The target is a putative transcriptional regulator of the Crp/Fnr family from Cyanophyceae.

Target sequence: MKKVLFLFGELNDDDLDWIIARGQLEKISPNTILIEQDQPIDKLYILLKGQVEVLRTDQDSTQVIAKGGSGEVFGEMSFIDNLLPSATVKATENSVVLSIPCLQLADRLNQDIGFSSRFYRAITLFLSSRLRHTLKNLAYNPKEEEKEDIEPQNLPPAFLDVLPFAEARFDWLLRRVNNHI

Starting minibinder: MKKEALEILRELFKALKKDVENALDKAKKNDGDDEDDIEGLKAILSAIDDAEQELDALMKIFEEEEKKKKKKH

The two are predicted to dock like this:
């Protein structure tokens, strides 16, 4: 399940309107670096269209450690933990992102307790679901490699009830972007 | 491997807890904030505490597996 659906399941319409109003739609060429390993970030990104690779460079060796498409969110972990990114995010094709300035997001979280509550709940749900997925894999199949994507069955029933709504809201955003671009 | 991923999650939960605690402290100082939103932040702190307990249990499983490997060798 894509990270954006956790946000779109927990955030309300006013929250999303704020994100869209403060964000910037950016057309991204192939090979553009959105987030650079060990460099400060100033924006979070929601990937709307296209593809990225996640790269890690260790002692002159660079590896592709993940790939991402529409609905992936980048920069949110560095925003939360205040650590430099451990990997580079690079577009591999013509892409469209919604970029959200970190300073404005931090100001909103500081000023609007409701937005803070919903945003932090989305992040907590995502992280908790990843942890429970790891526990389940250890109990039933300890030799199998863990998948990074969270499957819907590992989510609380209350969140599963809102998941179709979150998907519809993201689809609405994609349609709006297609009409505006 | 799995241990490294769990340590990353531990640090993220710690940072998230700090952010939620800061938001809650600020909300308690502001009389205009909605009580439902304050209770929401408290529930998130409880969920983070539960997740940290689950994480500690999982880390113990990895520690026990490492000890078993050393004893077999």
């Amino acid at each position: 399940m894509k990270k954006v659906l956790f946000l779109f399941g927990e955030l309300n319409d006013d929250d999303l309107d704020w994100i869209i109003a403060r964000g910037q739609l950016e057309k991204i060429s192939p090979n553009t670096i959105l987030i650079e390993q060990d460099q400060p970030i100033d924006k979070l990104y929601i990937l709307l269209k296209g593809q990225v690779e996640v790269l890690r460079t260790d002692q002159d060796s660079t590896q592709v450690i993940a790939k991402g498409g529409s609905g992936e969110v980048f920069g949110e972990m560095s925003f939360i933990d205040n650590l430099l990114p451990s990997a580079t995010v690079k577009a591999t094709e013509n892409s469209v992102v919604l970029s959200i300035p970190c300073l404005q997001l931090a100001d909103r979280l500081n000023q609007d307790i409701g937005f803070s509550s919903r945003f932090y709940r989305a992040i907590t749900l995502f992280l908790s679901s990843r942890l429970r997925h790891t526990l389940k894999n250890l109990a039933y199949n300890p030799k199998e490699e863990e998948k990074e994507d969270i499957e819907p069955q590992n989510l609380p029933p209350a969140f599963l009830d809102v998941l179709p709504f979150a998907e519809a809201r993201f689809d609405w955003l994609l349609r709006r972007v297609n009409n505006h671009i | 491997m799995k241990k490294e991923a769990l340590e990353i999650l531990r640090e993220l939960f710690k940072a998230l807890k700090k952010d939620v605690e800061n938001a809650l402290d600020k909300a308690k100082k502001n009389d205009g904030d909605d009580e439902d939103d304050i209770e929401g932040l408290k529930a998130i702190l409880s969920a983070i505490d539960d997740a940290e307990q689950e994480l500690d249990a999982l880390m113990k499983i990895f520690e026990e597996e490492e000890k078993k490997k050393k004893k077999k060798h």

Every structure and outcome here is computed rather than measured, with each edit's effect inferred from a model's prediction of the interface.

## Variant 1: Glu54 to Gln

We change Glu54 to Gln in the binder's second helix, and predicted affinity is essentially unchanged. Glu54 grazes the target's Leu131, Arg132 and Leu135, while Gln settles against Leu135. The negative charge seems dispensable here. The starting design remains the parent, our best design so far.

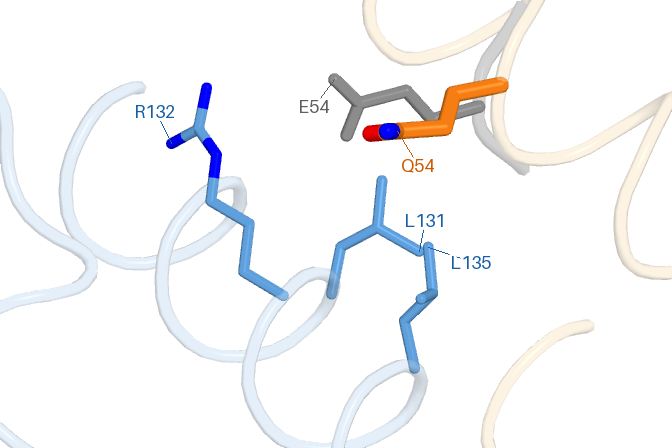
Glu54 to Gln, with the old side chain gray, the new one orange, and target Leu131, Arg132 and Leu135 blue. Each close-up shows one of several predicted models, with close polar atoms joined by dashes; the text counts only contacts that most of the models share.

## Variant 2: Leu55 to Ile

Next door, Leu55 to Ile outperforms the parent in silico. Both side chains rest against the target's Leu131, so the contacts alone don't explain the gain. Branching closer to the backbone may simply fit this greasy spot better. Ile55 is carried forward.

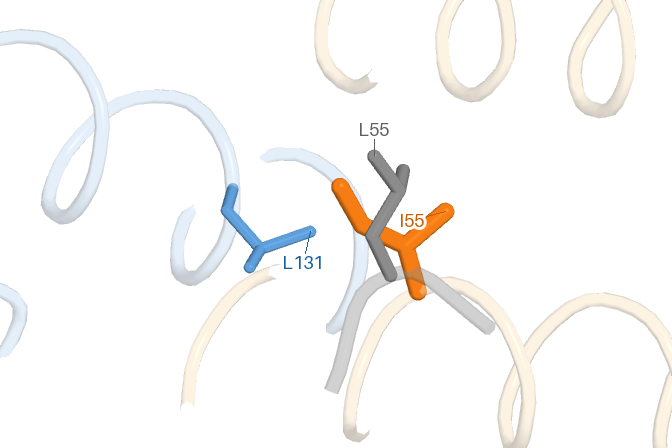
Leu55 to Ile, beside target Leu131.

## Variant 3: Asp37 to Lys

Asp37 to Lys, early in the second helix, is predicted to be very harmful. Asp37 lies against the target's Ile113 and Gly114 and hydrogen bonds to the Gly114 backbone. With Lys, the model cannot place the binder reliably. A long, positive side chain may be hard to accommodate so near the target's backbone. We keep Asp.

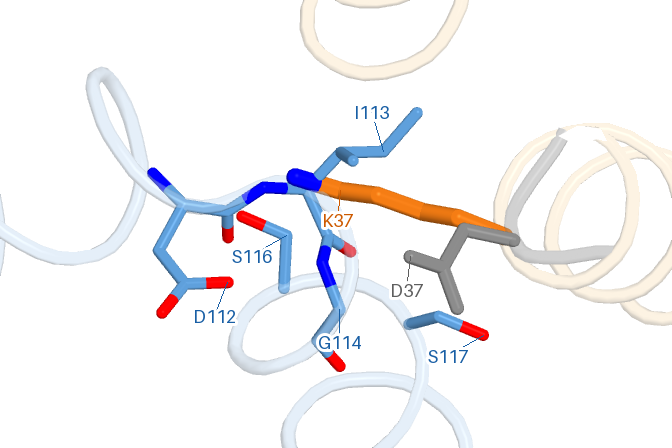
Asp37 to Lys, laid onto the parent's pose, near target Ile113, Gly114 and Ser117.

## Variant 4: Ala51 to Gly

With Ala51 to Gly, midway along the second helix, predicted affinity is lower. Either residue only brushes the target's Leu131. The cost may lie within the binder, since glycine's flexibility tends to destabilize helices. Ala stays.

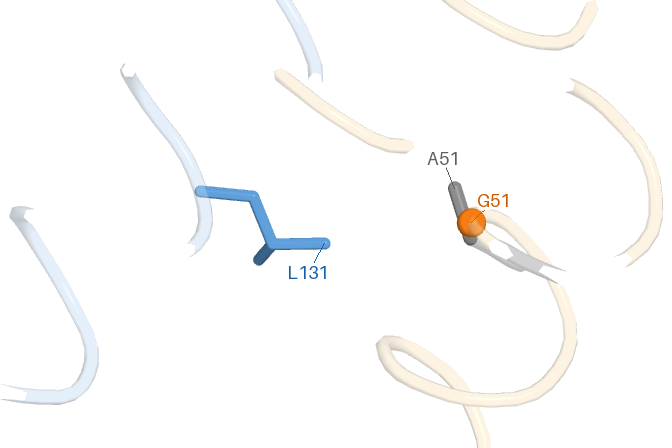
Ala51 to Gly, near target Leu131.

## Variant 5: Ile48 to Phe

One turn earlier, Ile48 to Phe underperforms badly in silico. Ile48 makes only glancing contact with the target's Thr124, yet the Phe variant has no dependable docked position. Perhaps the ring crowds the target or the binder's own core. The parent stands.

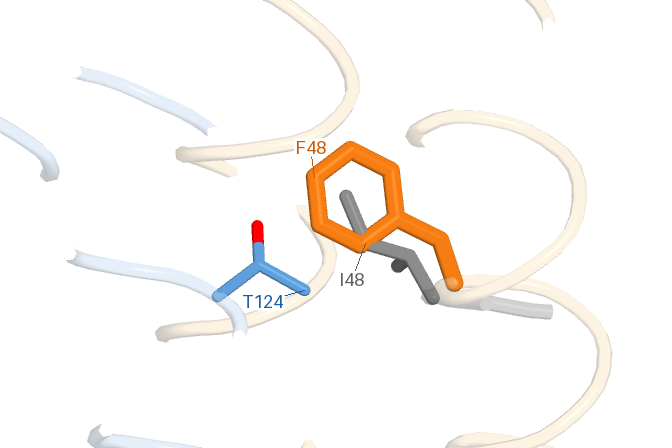
Ile48 to Phe, near target Thr124.

## Variant 6: Ile44 to Tyr

Changing Ile44 to Tyr, also in the second helix, makes predicted affinity much lower. Ile44 nestles among the target's Ser117, Tyr120, Arg121 and Thr124. With Tyr, the binding arrangement becomes uncertain, suggesting that this niche is ill suited to a large ring with a polar tip. We keep Ile.

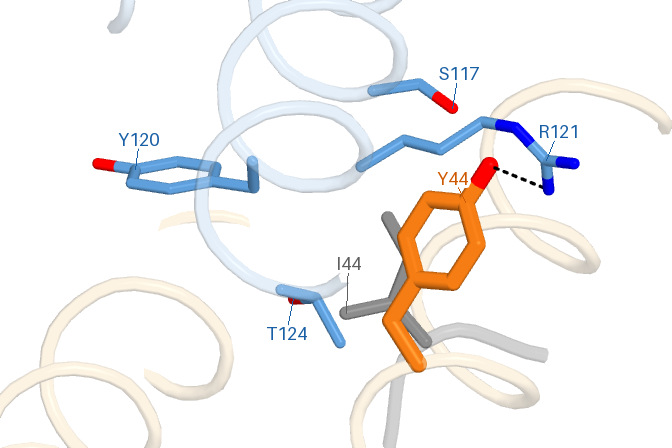
Ile44 to Tyr, among target Ser117, Tyr120, Arg121 and Thr124.

## Variant 7: Leu12 to Ile

In the first helix, Leu12 to Ile is predicted to be harmful. Both residues touch the target's Met77 and Leu127, so no partner is lost to explain it. Leucine's shape, or its greater preference for helices, may matter here, although the same swap helps at position 55. Leu12 stays.

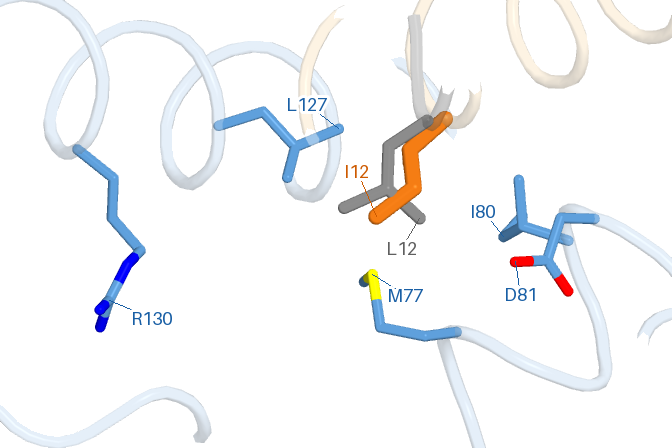
Leu12 to Ile, with target Met77, Ile80, Asp81, Leu127 and Arg130.

## Variant 8: Asp37 to Pro

Back at the start of the second helix, Asp37 to Pro is predicted to be harmless. Pro still meets the target's Ile113 and Gly114, though the hydrogen bond disappears and the binder's loop residue Asp33 loses touch with Ile113. Proline often suits a helix's first turn. Taken with Lys, this suggests that compactness matters more than the hydrogen bond. With no gain, the parent is unchanged.

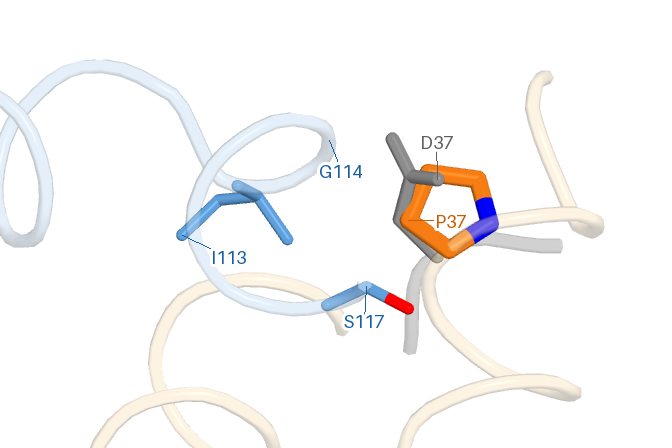
Asp37 to Pro, beside target Ile113, Gly114 and Ser117.

## Variant 9: Ala5 to Glu

Predicted affinity is higher for Ala5 to Glu, early in the first helix. Ala has no lasting contact with the target, whereas Glu forms a salt bridge with its Arg130. The added reach and complementary charge probably account for the gain. This variant becomes the parent.

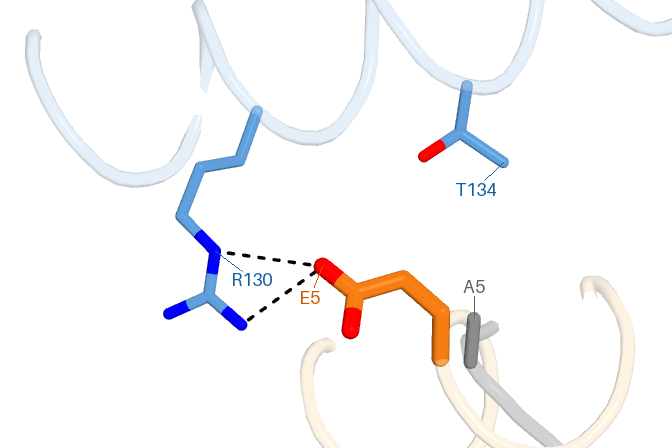
Ala5 to Glu, near target Arg130 and Thr134.

## Variant 10: Ala23 to Gly

Later in the first helix, Ala23 to Gly underperforms in silico. The methyl group's light touch on the target's Ser116 and Tyr120 vanishes, and the binder's Ile44 loses contact with target Thr124. As at position 51, glycine may loosen the helix. We retain Ala.

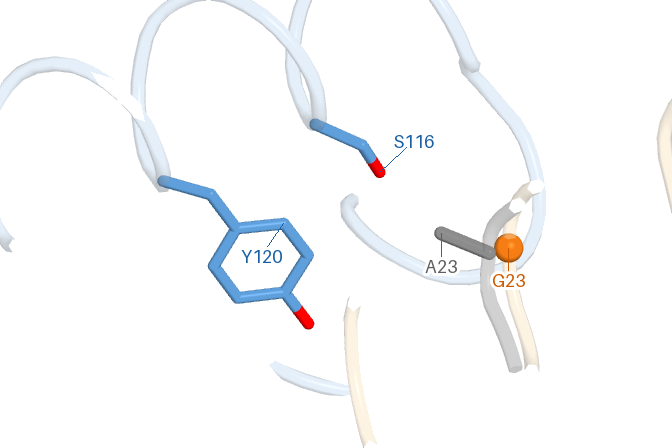
Ala23 to Gly, near target Ser116 and Tyr120.

## Variant 11: Phe13 to Leu

Phe13 to Leu, in the first helix, is predicted to be strongly harmful. Leu still contacts the target's Leu127, as Phe does. But the binder's Glu5 loses its salt bridge to Arg130, and its Leu6 parts from Thr134. The ring's bulk may hold this end of the helix in position against the target. Phe stays.

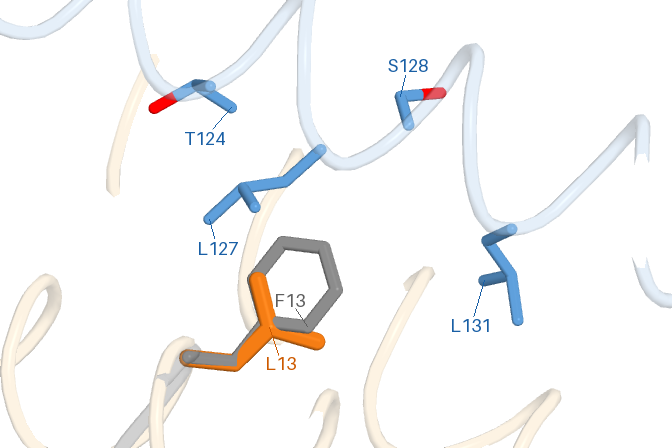
Phe13 to Leu, with target Thr124, Leu127, Ser128 and Leu131.

## Variant 12: Ile44 to Gln

Returning to the second helix, Ile44 to Gln gives lower predicted affinity. Gln keeps contact with the target's Tyr120 and Arg121 and hydrogen bonds to the backbone of Ser117 and Arg121, but gives up Thr124. Elsewhere, the binder's Glu5 picks up target Thr134. These additions evidently don't compensate. Together with Tyr, this points to a niche that prefers a compact, nonpolar side chain, so Ile remains.

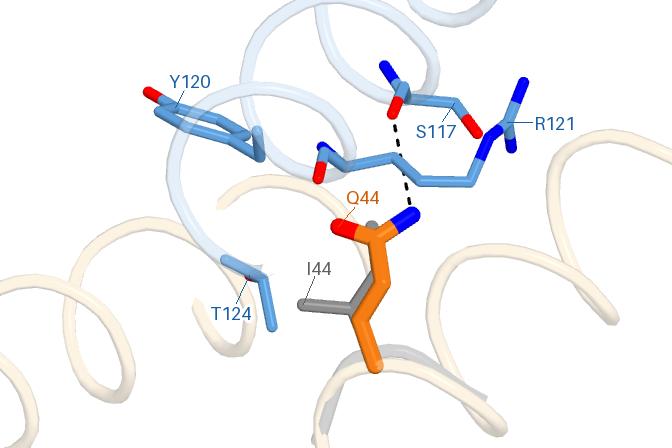
Ile44 to Gln, among target Ser117, Tyr120, Arg121 and Thr124.

## Variant 13: Leu16 to Phe

Leu16 to Phe, in the middle of the first helix, underperforms severely in silico. Leu16 is enclosed by the target's Ile80, Tyr120, Ile123 and Thr124. With Phe, the model finds no convincing complex. The pocket likely has too little room for a rigid ring, and we keep Leu.

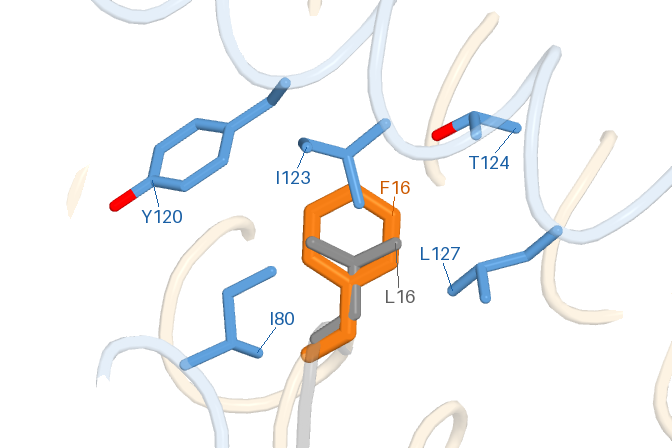
Leu16 to Phe, with target Ile80, Tyr120, Ile123, Thr124 and Leu127.

## Variant 14: Leu6 to Glu

For Leu6 to Glu, early in the first helix, predicted affinity is far lower. Leu leans on the target's Thr134, while Glu finds no steady partner, and the binder's Lys2 slips off target Leu138. The binder's Lys26 gains a hydrogen bond to the Asn110 backbone and its Glu54 a salt bridge to Arg132, but these seem a poor trade for nonpolar packing at this end. Leu6 stays.

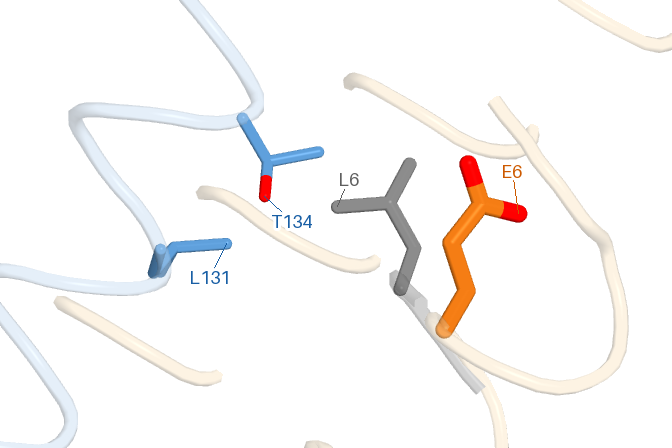
Leu6 to Glu, near target Leu131 and Thr134.

## Variant 15: Asp19 to His

Further along the first helix, Asp19 to His is predicted to be helpful. Asp rests only against the target's Tyr120. His keeps that contact, adds packing against Ile80 and hydrogen bonds to the Ile80 backbone. A ring that can both pack and donate a hydrogen bond plausibly suits this partly nonpolar spot better than a carboxylate. His19 joins the parent.

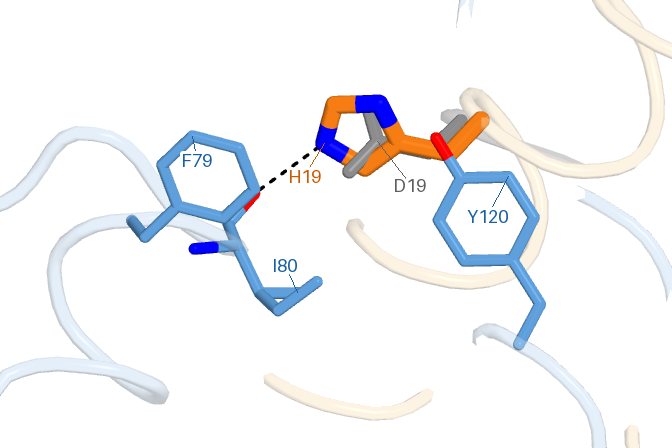
Asp19 to His, beside target Phe79, Ile80 and Tyr120.

## Variant 16: Lys2 to Thr

At the tip of the first helix, Lys2 to Thr leaves predicted affinity about the same. Lys lies along the target's Asn137 and Leu138, and Thr keeps only Leu138. Neither the charge nor the Asn137 contact appears essential. The parent is retained.

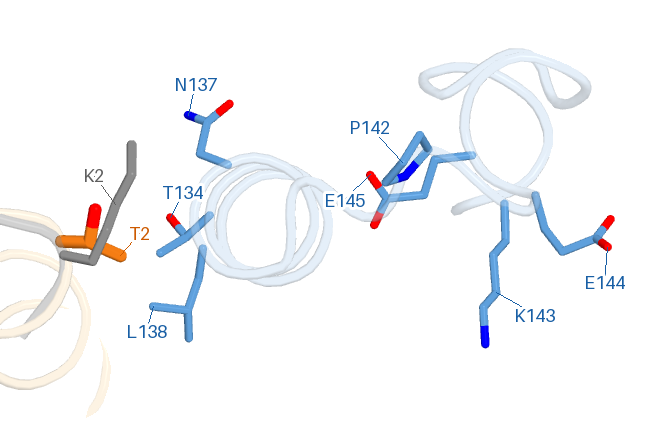
Lys2 to Thr, near target Thr134, Asn137 and Leu138.

## What this target wants

The best design combines Leu55 to Ile, Ala5 to Glu and Asp19 to His. It far outperforms the starting design in silico, and its interface is predicted with confidence.

Final sequence: MKKEELEILRELFKALKKHVENALDKAKKNDGDDEDDIEGLKAILSAIDDAEQEIDALMKIFEEEEKKKKKKH

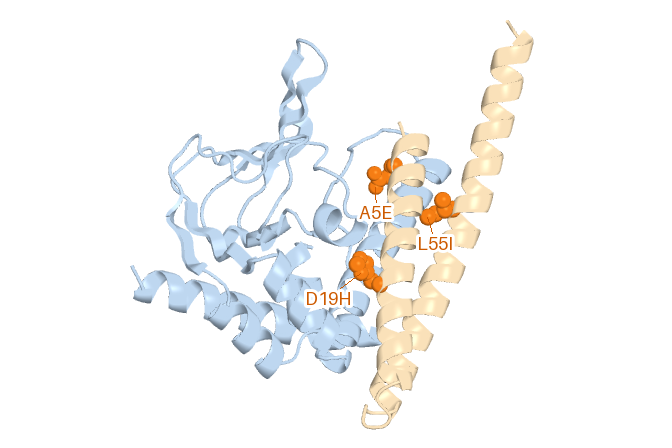
The final complex, with the target pale blue, the binder pale orange, and side chains that differ from the start as orange spheres.

The predictions favor two helices presenting closely fitted nonpolar side chains to the target's helical surface. On the binder's first helix, that means Leu6 against Thr134, Leu12 against Met77 and Leu127, the larger Phe13 against Leu127, and Leu16 in the pocket between Ile80 and Tyr120. On the second, it means Ile44 beside Tyr120 and Arg121, and Ile55 against Leu131. Binder Leu9, Leu58 and Phe62 extend this packing toward target Leu131, Leu135 and Leu138, though they are untested.

Polar edits are favored where they add a partner without sacrificing packing: Glu5 reaching the target's Arg130, and His19 reaching its Ile80 backbone. Binder position 37 accepts a compact Asp or Pro, and positions 2 and 54 tolerate the swaps tried.

The predictions argue against aromatic rings at binder positions 16, 44 and 48, Lys at 37, and glycine at 23 or 51. They also disfavor reshaping Leu12, shrinking Phe13, or making Leu6 or Ile44 polar, even when new hydrogen bonds or salt bridges appear in exchange.